Researcher: The serine of the Asp-Ser-Leu motif is where acyl carrier protein, our target, carries its phosphopantetheine arm.

The target sequence is: MSAAEIKDKVYDIIVSKMGVNKDQIKPESKFADDLGADSLDTVELIMELENEFGVQIPDEDAEKIGTVQQAIDYIVNKKVS

The starting antibody Fv is: VH: QVQLVQSGAEVKKPGASVKVSCKASGYTFTDSKIHWVRQAPGQGLEWMGRILAKNGSTKYAPRLQDRVTMTRDTSTSTVYMELSSLRSEDTAVYYCARGLNGPSSRMDVWGQGTTVTVSS VL: DVVMTQSPLSLPVTLGQPASISCKSSQSFKLFHIESSANWFQQRPGQSPRRLIYKNSNRASGVPDRFSGSGSGTDFTLKISRVEAEDVGVYYCMQLQISYHTFGQGTRLEIK

Predicted structure:
């Protein structure tokens, strides 16, 4: 799965789980400030990302991720390892 | 201007189901989540679950997940909460509450409440 | 599971005096930089709840400035600087959690 394919799927999951429009999402978008997520929606988003990509995102790593691009980069990095 | 209007009071027997409606107006319905919260007589607030209006995605409280179903109809801007296998302890006022995207919008508008009485 | 614990559960107050309500969560979250926050709700007798404070310290529209909220992490506080007769009711805190939202038990505010 290419980085572009991962990006597309991540955007689709954000739309699905957070109820935002796809054109609101930019690589620099912050989950907390720009996308208006709350902790329940964020946990649902994290669980869907783990399931879709077959990766684990421990709490310690999720605390370091704040933007959409950081989440994509994390998944890309985990898929390579 | 922004309103959530709920269906009227219900009286049910144990073992039956109840379906409460919550109609939204005064804003773009698909931008919202609708939460359901109940309050038994003399008791506190209990969160039951929520539904995303845009795509119908749901999350339910673990204690209720086997008995509760939430649906929505975007054409009528309406959410439904159905609780099955009713027991006397399900007697409560049931509220819907809106949450929009954004931290400032969590449960900012509440419906008037629907009294559900479960008695034999 | 996250538990929200309010204290006191009953709060008799003399008119014009301050009131303070504490809420503690058993756990805090900062996933995707979204820190757990407390919302505060007021329920007057016979009415639907109304939101007072969101995201720890922001007053909702139409809420008098005698209401204030503070706190972070697991410890949150609602204060009323001078209690008025219309403040009688039950006050609930709420925090979002991974599994479900949880309300505190409620604090009944009464006038002595």
């Amino acid at each position: 799965m290419s980085a572009a394919e991962i990006k597309d799927k991540v955007y689709d999951i954000i739309v699905s789980k957070m109820g935002v429009n796809k054109d609101q999402i930019k690589p620099e978008s912050k989950f907390a400030d720009d996308l208006g997520a709350d902790s329940l929606d964020t946990v649902e988003l994290i669980m869907e990302l783990e399931n879709e990509f077959g990766v684990q995102i421990p709490d310690e790593d999720a605390e370091k991720i704040g933007t959409v691009q950081q989440a994509i980069d994390y998944i890309v990095n985990k898929k390579v390892s | 201007q922004v309103q959530l209007v709920q269906s009227g009071a219900e009286v049910k027997k144990p073992g039956a189901s109840v379906k409460v409606s919550c109609k939204a107006s005064g804003y773009t319905f698909t931008d919202s989540k609708i939460h359901w919260v109940r309050q038994a007589p003399g008791q506190g607030l209990e969160w039951m679950g929520r539904i995303l209006a845009k795509n119908g995605s749901t999350k339910y409280a673990p204690r209720l997940q086997d008995r509760v179903t939430m649906t929505r109809d975007t054409s009528t801007s309406t959410v439904y909460m159905e609780l099955s296998s009713l027991r006397s302890e399900d007697t409560a006022v049931y509220y819907c509450a809106r949450g929009l995207n954004g931290p400032s919008s969590r449960m900012d508008v509440w419906g008037q409440g629907t009294t559900v009485t479960v008695s034999s | 599971d996250v538990v929200m614990t309010q204290s006191p559960l009953s709060l008799p107050v003399t008119l014009g005096q301050p009131a303070s309500i504490s809420c503690k969560s058993s756990q805090s979250f900062k996933l995707f930089h979204i820190e757990s926050s407390a919302n505060w709700f007021q329920q007057r007798p016979g009415q639907s709840p109304r939101r007072l404070i969101y995201k720890n310290s922001n007053r909702a529209s139409g809420v008098p400035d005698r209401f204030s909220g503070s706190g972070s992490g697991t410890d949150f506080t609602l204060k009323i600087s001078r209690v008025e007769a219309e403040d009688v009711g039950v006050y609930y805190c709420m925090q979002l959690q991974i599994s479900y939202h949880t309300f505190g038990q409620g604090t009944r505010l009464e006038i002595k």

Modeller: The structures are computed, so every binding effect is a prediction rather than a measurement. H: and L: mark the binder's heavy and light chains, target residues have no prefix, and numbering is sequential along each chain. Each variant is built on and compared with the reference, the best design so far. That is initially the starting Fv, whose placement on the target is too uncertain to assign contacts.

Researcher: Can I order tyrosine in place of both H:Asn55 and L:Phe32 without losing binding?

Modeller: No, predicted binding drops. The placement stays uncertain, so contacts cannot say why.

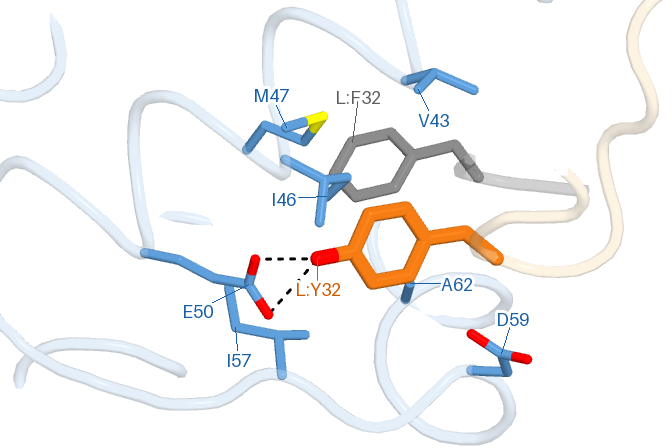
Tyrosine in place of L:Phe32 near Ile46 and Ala62, with the old binder overlaid on the new pose, the old side chain gray, the new orange and target residues blue. Only one of the repeated predictions is pictured each time, with dashes for its possible hydrogen bonds; the text follows the consensus of the predictions, so the two can differ.

Researcher: With arginine in place of L:Lys30 and isoleucine in place of L:Phe32, would the binder hold more firmly?

Modeller: No, less firmly, by prediction. Charge and hydrophobicity are preserved, but there is no dependable structure for judging shape.

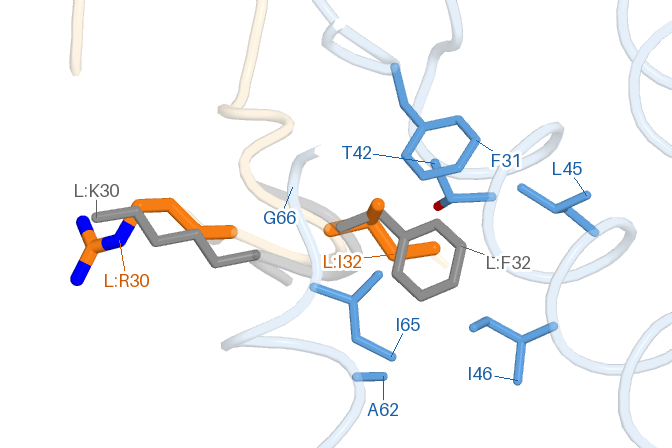
Arginine at L:30 and isoleucine at L:32, with Phe31, Thr42 and Ile65.

Researcher: Do asparagine in place of L:Leu31 and histidine in place of L:Phe32 hurt binding?

Modeller: Yes, they are predicted to. Both make the first light-chain loop more polar, which may be the cost, though the pose is unresolved.

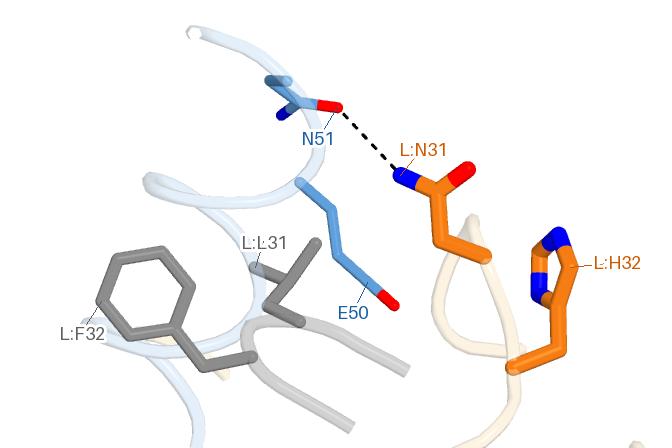
Asparagine at L:31 and histidine at L:32, with Glu50 and Asn51 and the old binder overlaid.

Researcher: Does leucine in place of L:Phe32, with glutamate in place of L:Ile34, strengthen or weaken binding?

Modeller: Neither; predicted binding stays about the same. Without a settled pose, that says little about either position.

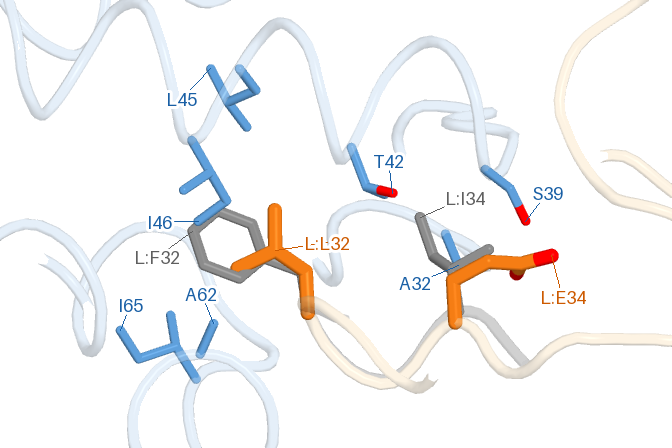
Leucine at L:32 and glutamate at L:34, with Ser39, Thr42 and Ile46.

Researcher: Explain briefly how aspartate in place of H:Gly102 and isoleucine in place of L:His33 affect binding.

Modeller: They erode predicted binding, with no reliable contacts to explain it.

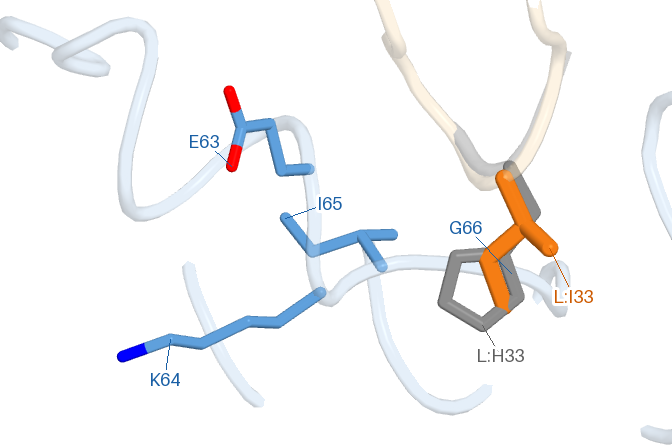
Isoleucine at L:33, with Glu63 through Gly66.

Researcher: Do threonine in place of H:Asn101 and methionine in place of L:Phe32 improve complementarity?

Modeller: No, computed binding is about unchanged, and the docking remains doubtful.

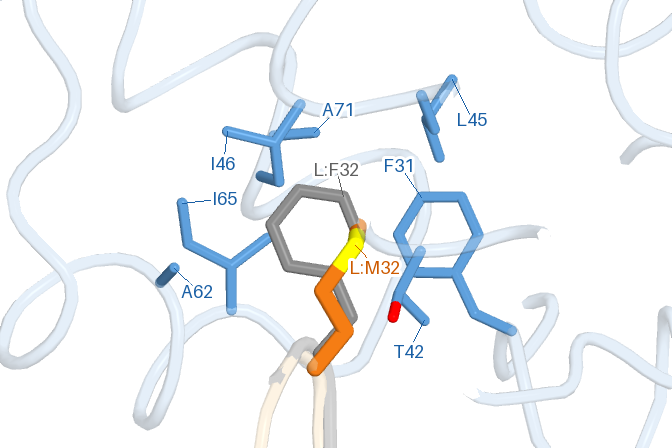
Methionine at L:32, with Phe31, Leu45 and Ile65.

Researcher: Can I safely order glutamate in place of H:Lys59 and arginine in place of L:His33?

Modeller: No, binding is expected to drop. Both alter charge, but neither has an identifiable partner.

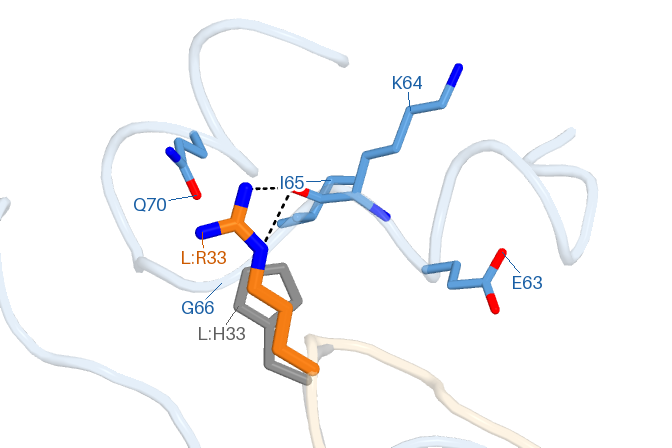
Arginine at L:33, with Glu63, Lys64 and Gln70.

Researcher: Would isoleucine in place of L:Leu31 and threonine in place of L:Ile34 give a firmer hold?

Modeller: No, the modelled hold is about as firm as before, and still poorly defined.

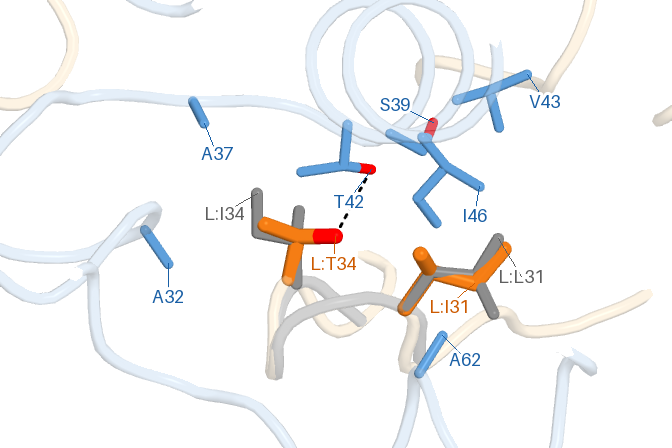
Isoleucine at L:31 and threonine at L:34, with Ala37, Thr42 and Ile46.

Researcher: Do isoleucine in place of L:His33 and tyrosine in place of L:Leu96 hurt?

Modeller: Yes, predicted binding suffers, again without a trustworthy pose. Both variants with L:Ile33 fare worse, which casts suspicion on it, but neither tests it alone.

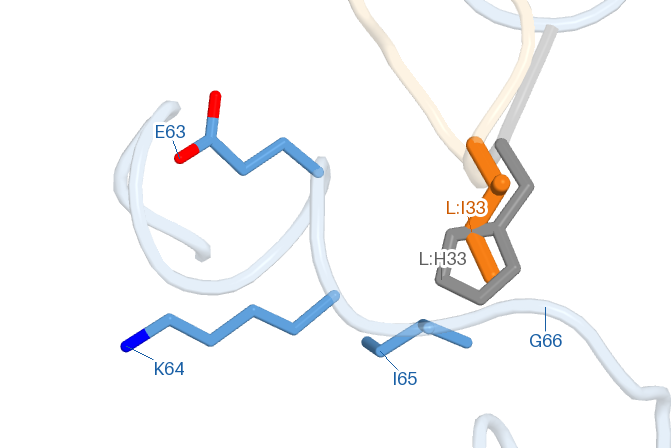
Isoleucine at L:33, with Glu63, Ile65 and Gly66.

Researcher: Does lysine in place of H:Leu52, with tyrosine in place of L:Lys30, strengthen or weaken binding?

Modeller: It is predicted to weaken it, for reasons the uncertain pose cannot show. The starting Fv remains the reference.

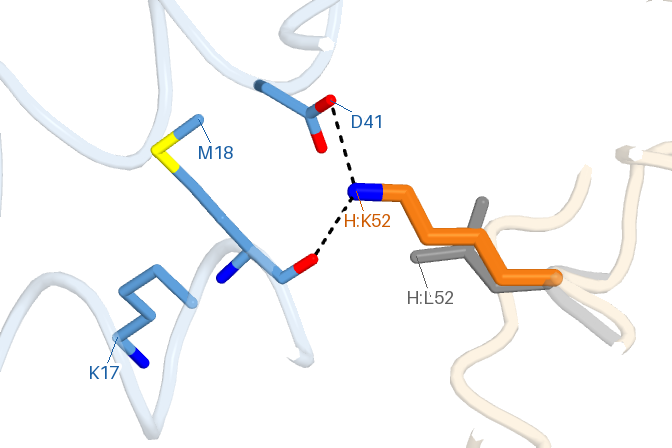
Lysine at H:52, with Lys17, Met18 and Asp41 and the old binder overlaid.

Researcher: How does lysine in place of H:Leu52, with proline in place of L:Ile98, affect binding?

Modeller: It boosts predicted binding greatly, and this becomes the reference. The pose is now well defined: H:Lys52 forms a salt bridge with Asp41 and a hydrogen bond to the Lys17 backbone, while L:Pro98 grazes Ser39, Leu40, Thr42 and Val43. Lysine plausibly suits the acidic surface, and proline may stiffen its loop. The previous variant also has this lysine, so its companion change evidently matters.

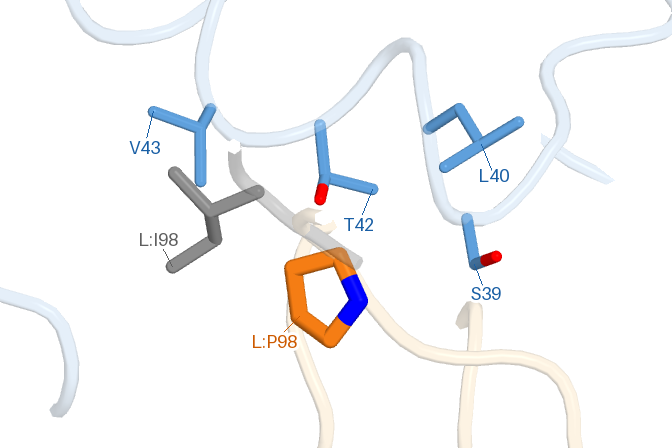
Proline at L:98, with Ser39, Leu40, Thr42 and Val43.

Researcher: L:Leu96 brushes Ser39, and L:His101 rests against Leu40. Does arginine in place of each improve complementarity?

Modeller: No, predicted binding worsens sharply, and the pose becomes unreliable. Long, charged side chains probably fit badly around the hydrophobic Leu40.

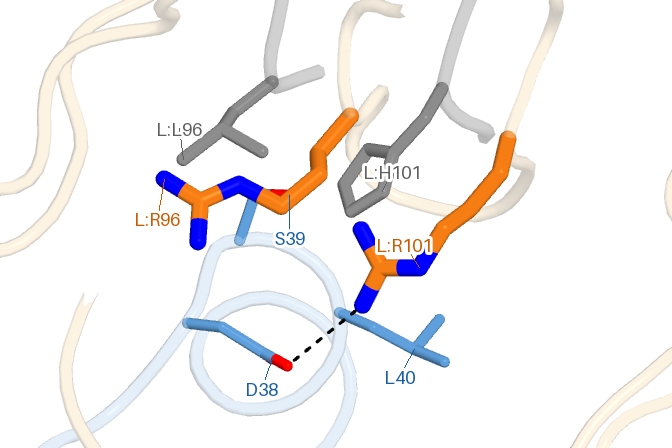
Arginines at L:96 and L:101, with Asp38, Ser39 and Leu40.

Researcher: H:Lys54 lies against Gly19, and H:Arg106 has no lasting target contact. Can I order tyrosine in place of H:Lys54 and serine in place of H:Arg106 without losing binding?

Modeller: Yes, binding is predicted to improve, making this the reference. H:Tyr54 covers Gly19 and Val20 and hydrogen-bonds to Asn21, and L:Pro98 settles against Val43. The wider contact may help, but H:Ser106, though still off the target, could act indirectly.

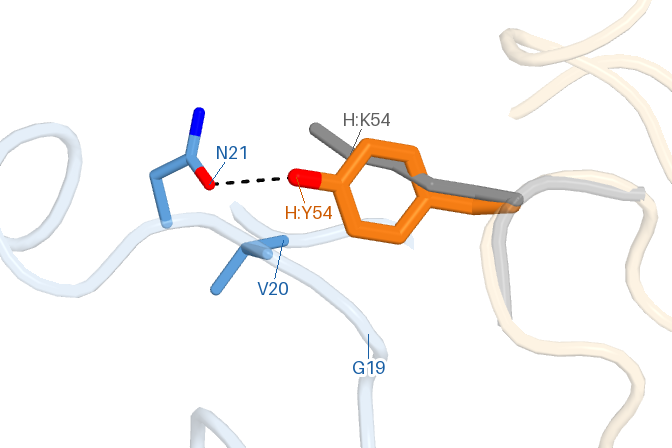
Tyrosine at H:54, with Gly19, Val20 and Asn21 and the old binder overlaid.

Researcher: H:Arg50 pairs with Asp38 and leans on Leu40, while H:Lys52 engages Asp41 and the Lys17 backbone. Would tyrosine in place of H:Arg50 and glutamine in place of H:Lys52 hold more firmly?

Modeller: No, far less firmly, by prediction. H:Tyr50 hydrogen-bonds to Asp41 and H:Gln52 touches Met18 and Gly19, but the salt bridges are gone. H:Lys33 also loses its packing against Asp38, as does L:Ile34 against Ser39. New hydrogen bonds from L:His33 to the Glu63 and Ile65 backbone do not compensate, which suggests the aspartates need positive partners.

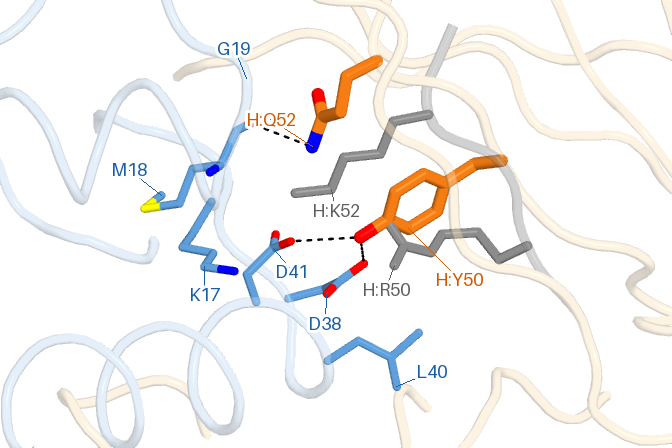
Tyrosine at H:50 and glutamine at H:52, with Met18, Asp38 and Asp41.

Researcher: H:Gly102 only skims Ala32, as L:Leu96 does Ser39. Do aspartate in place of H:Gly102 and phenylalanine in place of L:Leu96 hurt?

Modeller: No, predicted binding is essentially unchanged, so the reference stays. H:Asp102 has no stable contact, L:Phe96 still only skims Ser39, and H:Lys33 gains a hydrogen bond to the Gly36 backbone. Such marginal contacts may explain why these replacements are tolerated.

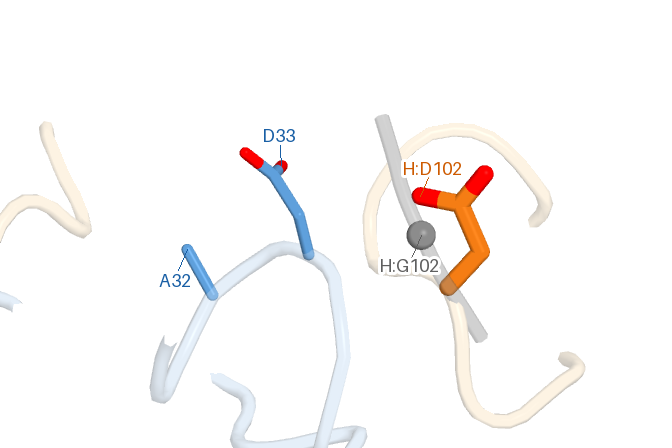
Aspartate at H:102, with Ala32 and Asp33.

Researcher: L:His33 sits against Ile65 and Gly66, and L:Ile34 among Ala32, Ala37, Asp38, Ser39 and Thr42. Do tryptophan in place of L:His33 and lysine in place of L:Ile34 strengthen or weaken binding?

Modeller: They are predicted to weaken it greatly, leaving no dependable pose. Tryptophan may be too bulky, or lysine's charge too enclosed; the pair cannot separate these explanations.

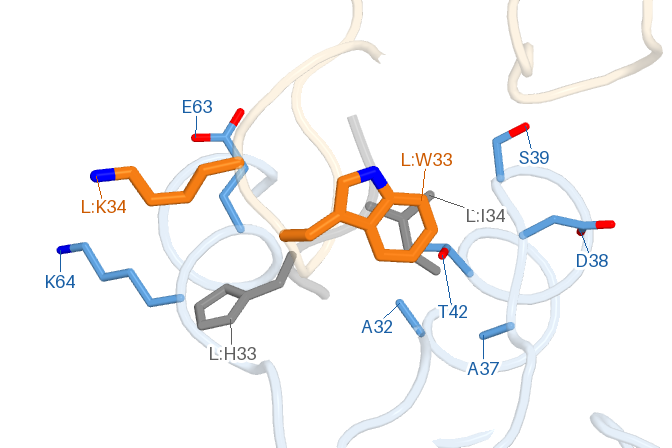
Tryptophan at L:33 and lysine at L:34, with Ala37, Ser39 and Glu63.

Researcher: H:Tyr54 contacts Gly19, Val20 and Asn21, and L:Tyr100 just reaches Leu40. What do lysine in place of H:Tyr54 and glutamine in place of L:Tyr100 do?

Modeller: They boost predicted binding, and this becomes the reference. The restored H:Lys54 touches only Gly19, and L:Gln100 just reaches Leu40, so contacts do not explain the gain. Tyrosine at H:54 is apparently dispensable.

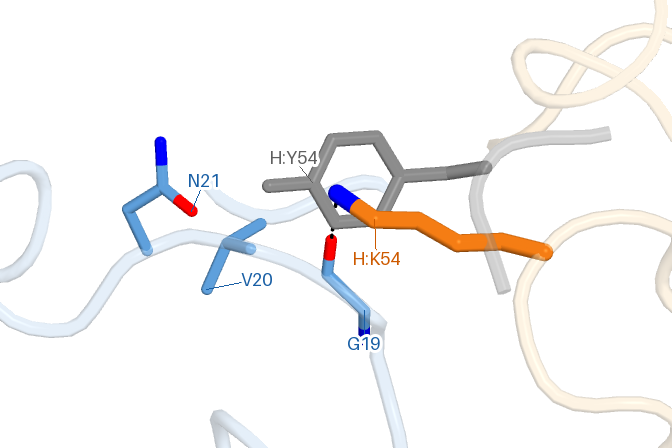
Lysine at H:54, with Gly19, Val20 and Asn21.

Researcher: L:Phe32 nestles among Phe31, Thr42, Leu45, Ile46, Leu49 and Ile65, with a backbone hydrogen bond to Ala62, and L:Gln100 grazes Leu40. Do valine in place of L:Phe32 and alanine in place of L:Gln100 improve complementarity?

Modeller: No, computed binding worsens greatly. L:Val32 keeps the backbone bond but packs against only Thr42 and Ile46, and L:Leu31 loses Ile46. L:Ala100 still grazes Leu40. An underfilled hydrophobic pocket is the likelier cause, though valine is not tested alone. Variants with leucine or methionine here score level only against the poorly placed start.

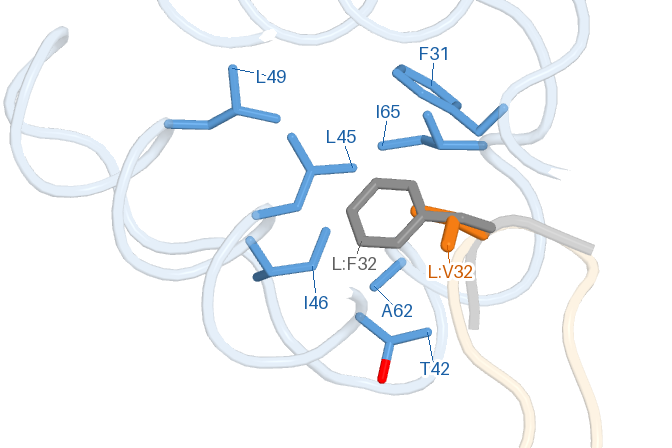
Valine at L:32, with Phe31, Leu45, Ile46, Leu49 and Ile65.

Researcher: Which design is best overall?

Modeller: The reference carrying H:Lys52, H:Ser106, L:Pro98 and L:Gln100. It has a confidently modelled interface and far better predicted binding than the start.

Its sequence is: VH: QVQLVQSGAEVKKPGASVKVSCKASGYTFTDSKIHWVRQAPGQGLEWMGRIKAKNGSTKYAPRLQDRVTMTRDTSTSTVYMELSSLRSEDTAVYYCARGLNGPSSSMDVWGQGTTVTVSS VL: DVVMTQSPLSLPVTLGQPASISCKSSQSFKLFHIESSANWFQQRPGQSPRRLIYKNSNRASGVPDRFSGSGSGTDFTLKISRVEAEDVGVYYCMQLQPSQHTFGQGTRLEIK

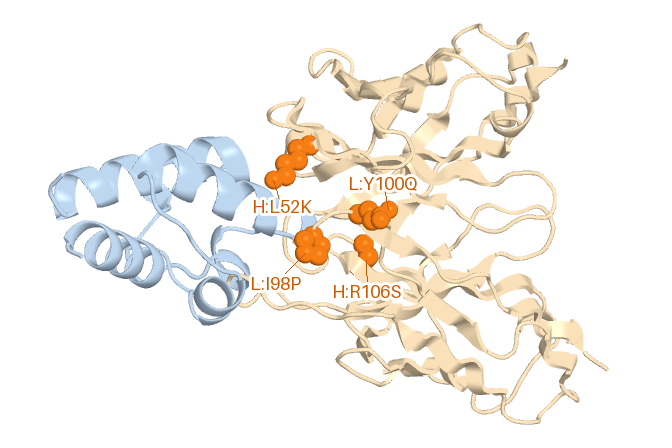
The final complex, with the target pale blue, the binder pale orange and side chains that differ from the start as orange spheres.

Researcher: What does this target want from a binder?

Modeller: The predictions favor positive side chains facing its aspartates: H:Lys33 at Asp38, H:Lys52 at Asp41 and H:Arg50 at both. Neighbouring Leu40 is covered by H:Trp47, H:Arg50, H:Lys59 and L:His101, with compact L:Pro98 against Val43.

They also favor a large hydrophobic residue, L:Phe32, in the pocket lined by Phe31, Leu45 and Ile65. Aliphatic L:Leu31 and L:Ile34 flank it, and medium-sized L:His33 lies against Gly66.

Although every change comes paired with another, the predictions argue against neutralizing H:50 and H:52, shrinking L:32 to valine, adding bulk and charge at L:33 and L:34, or placing arginines at L:96 and L:101.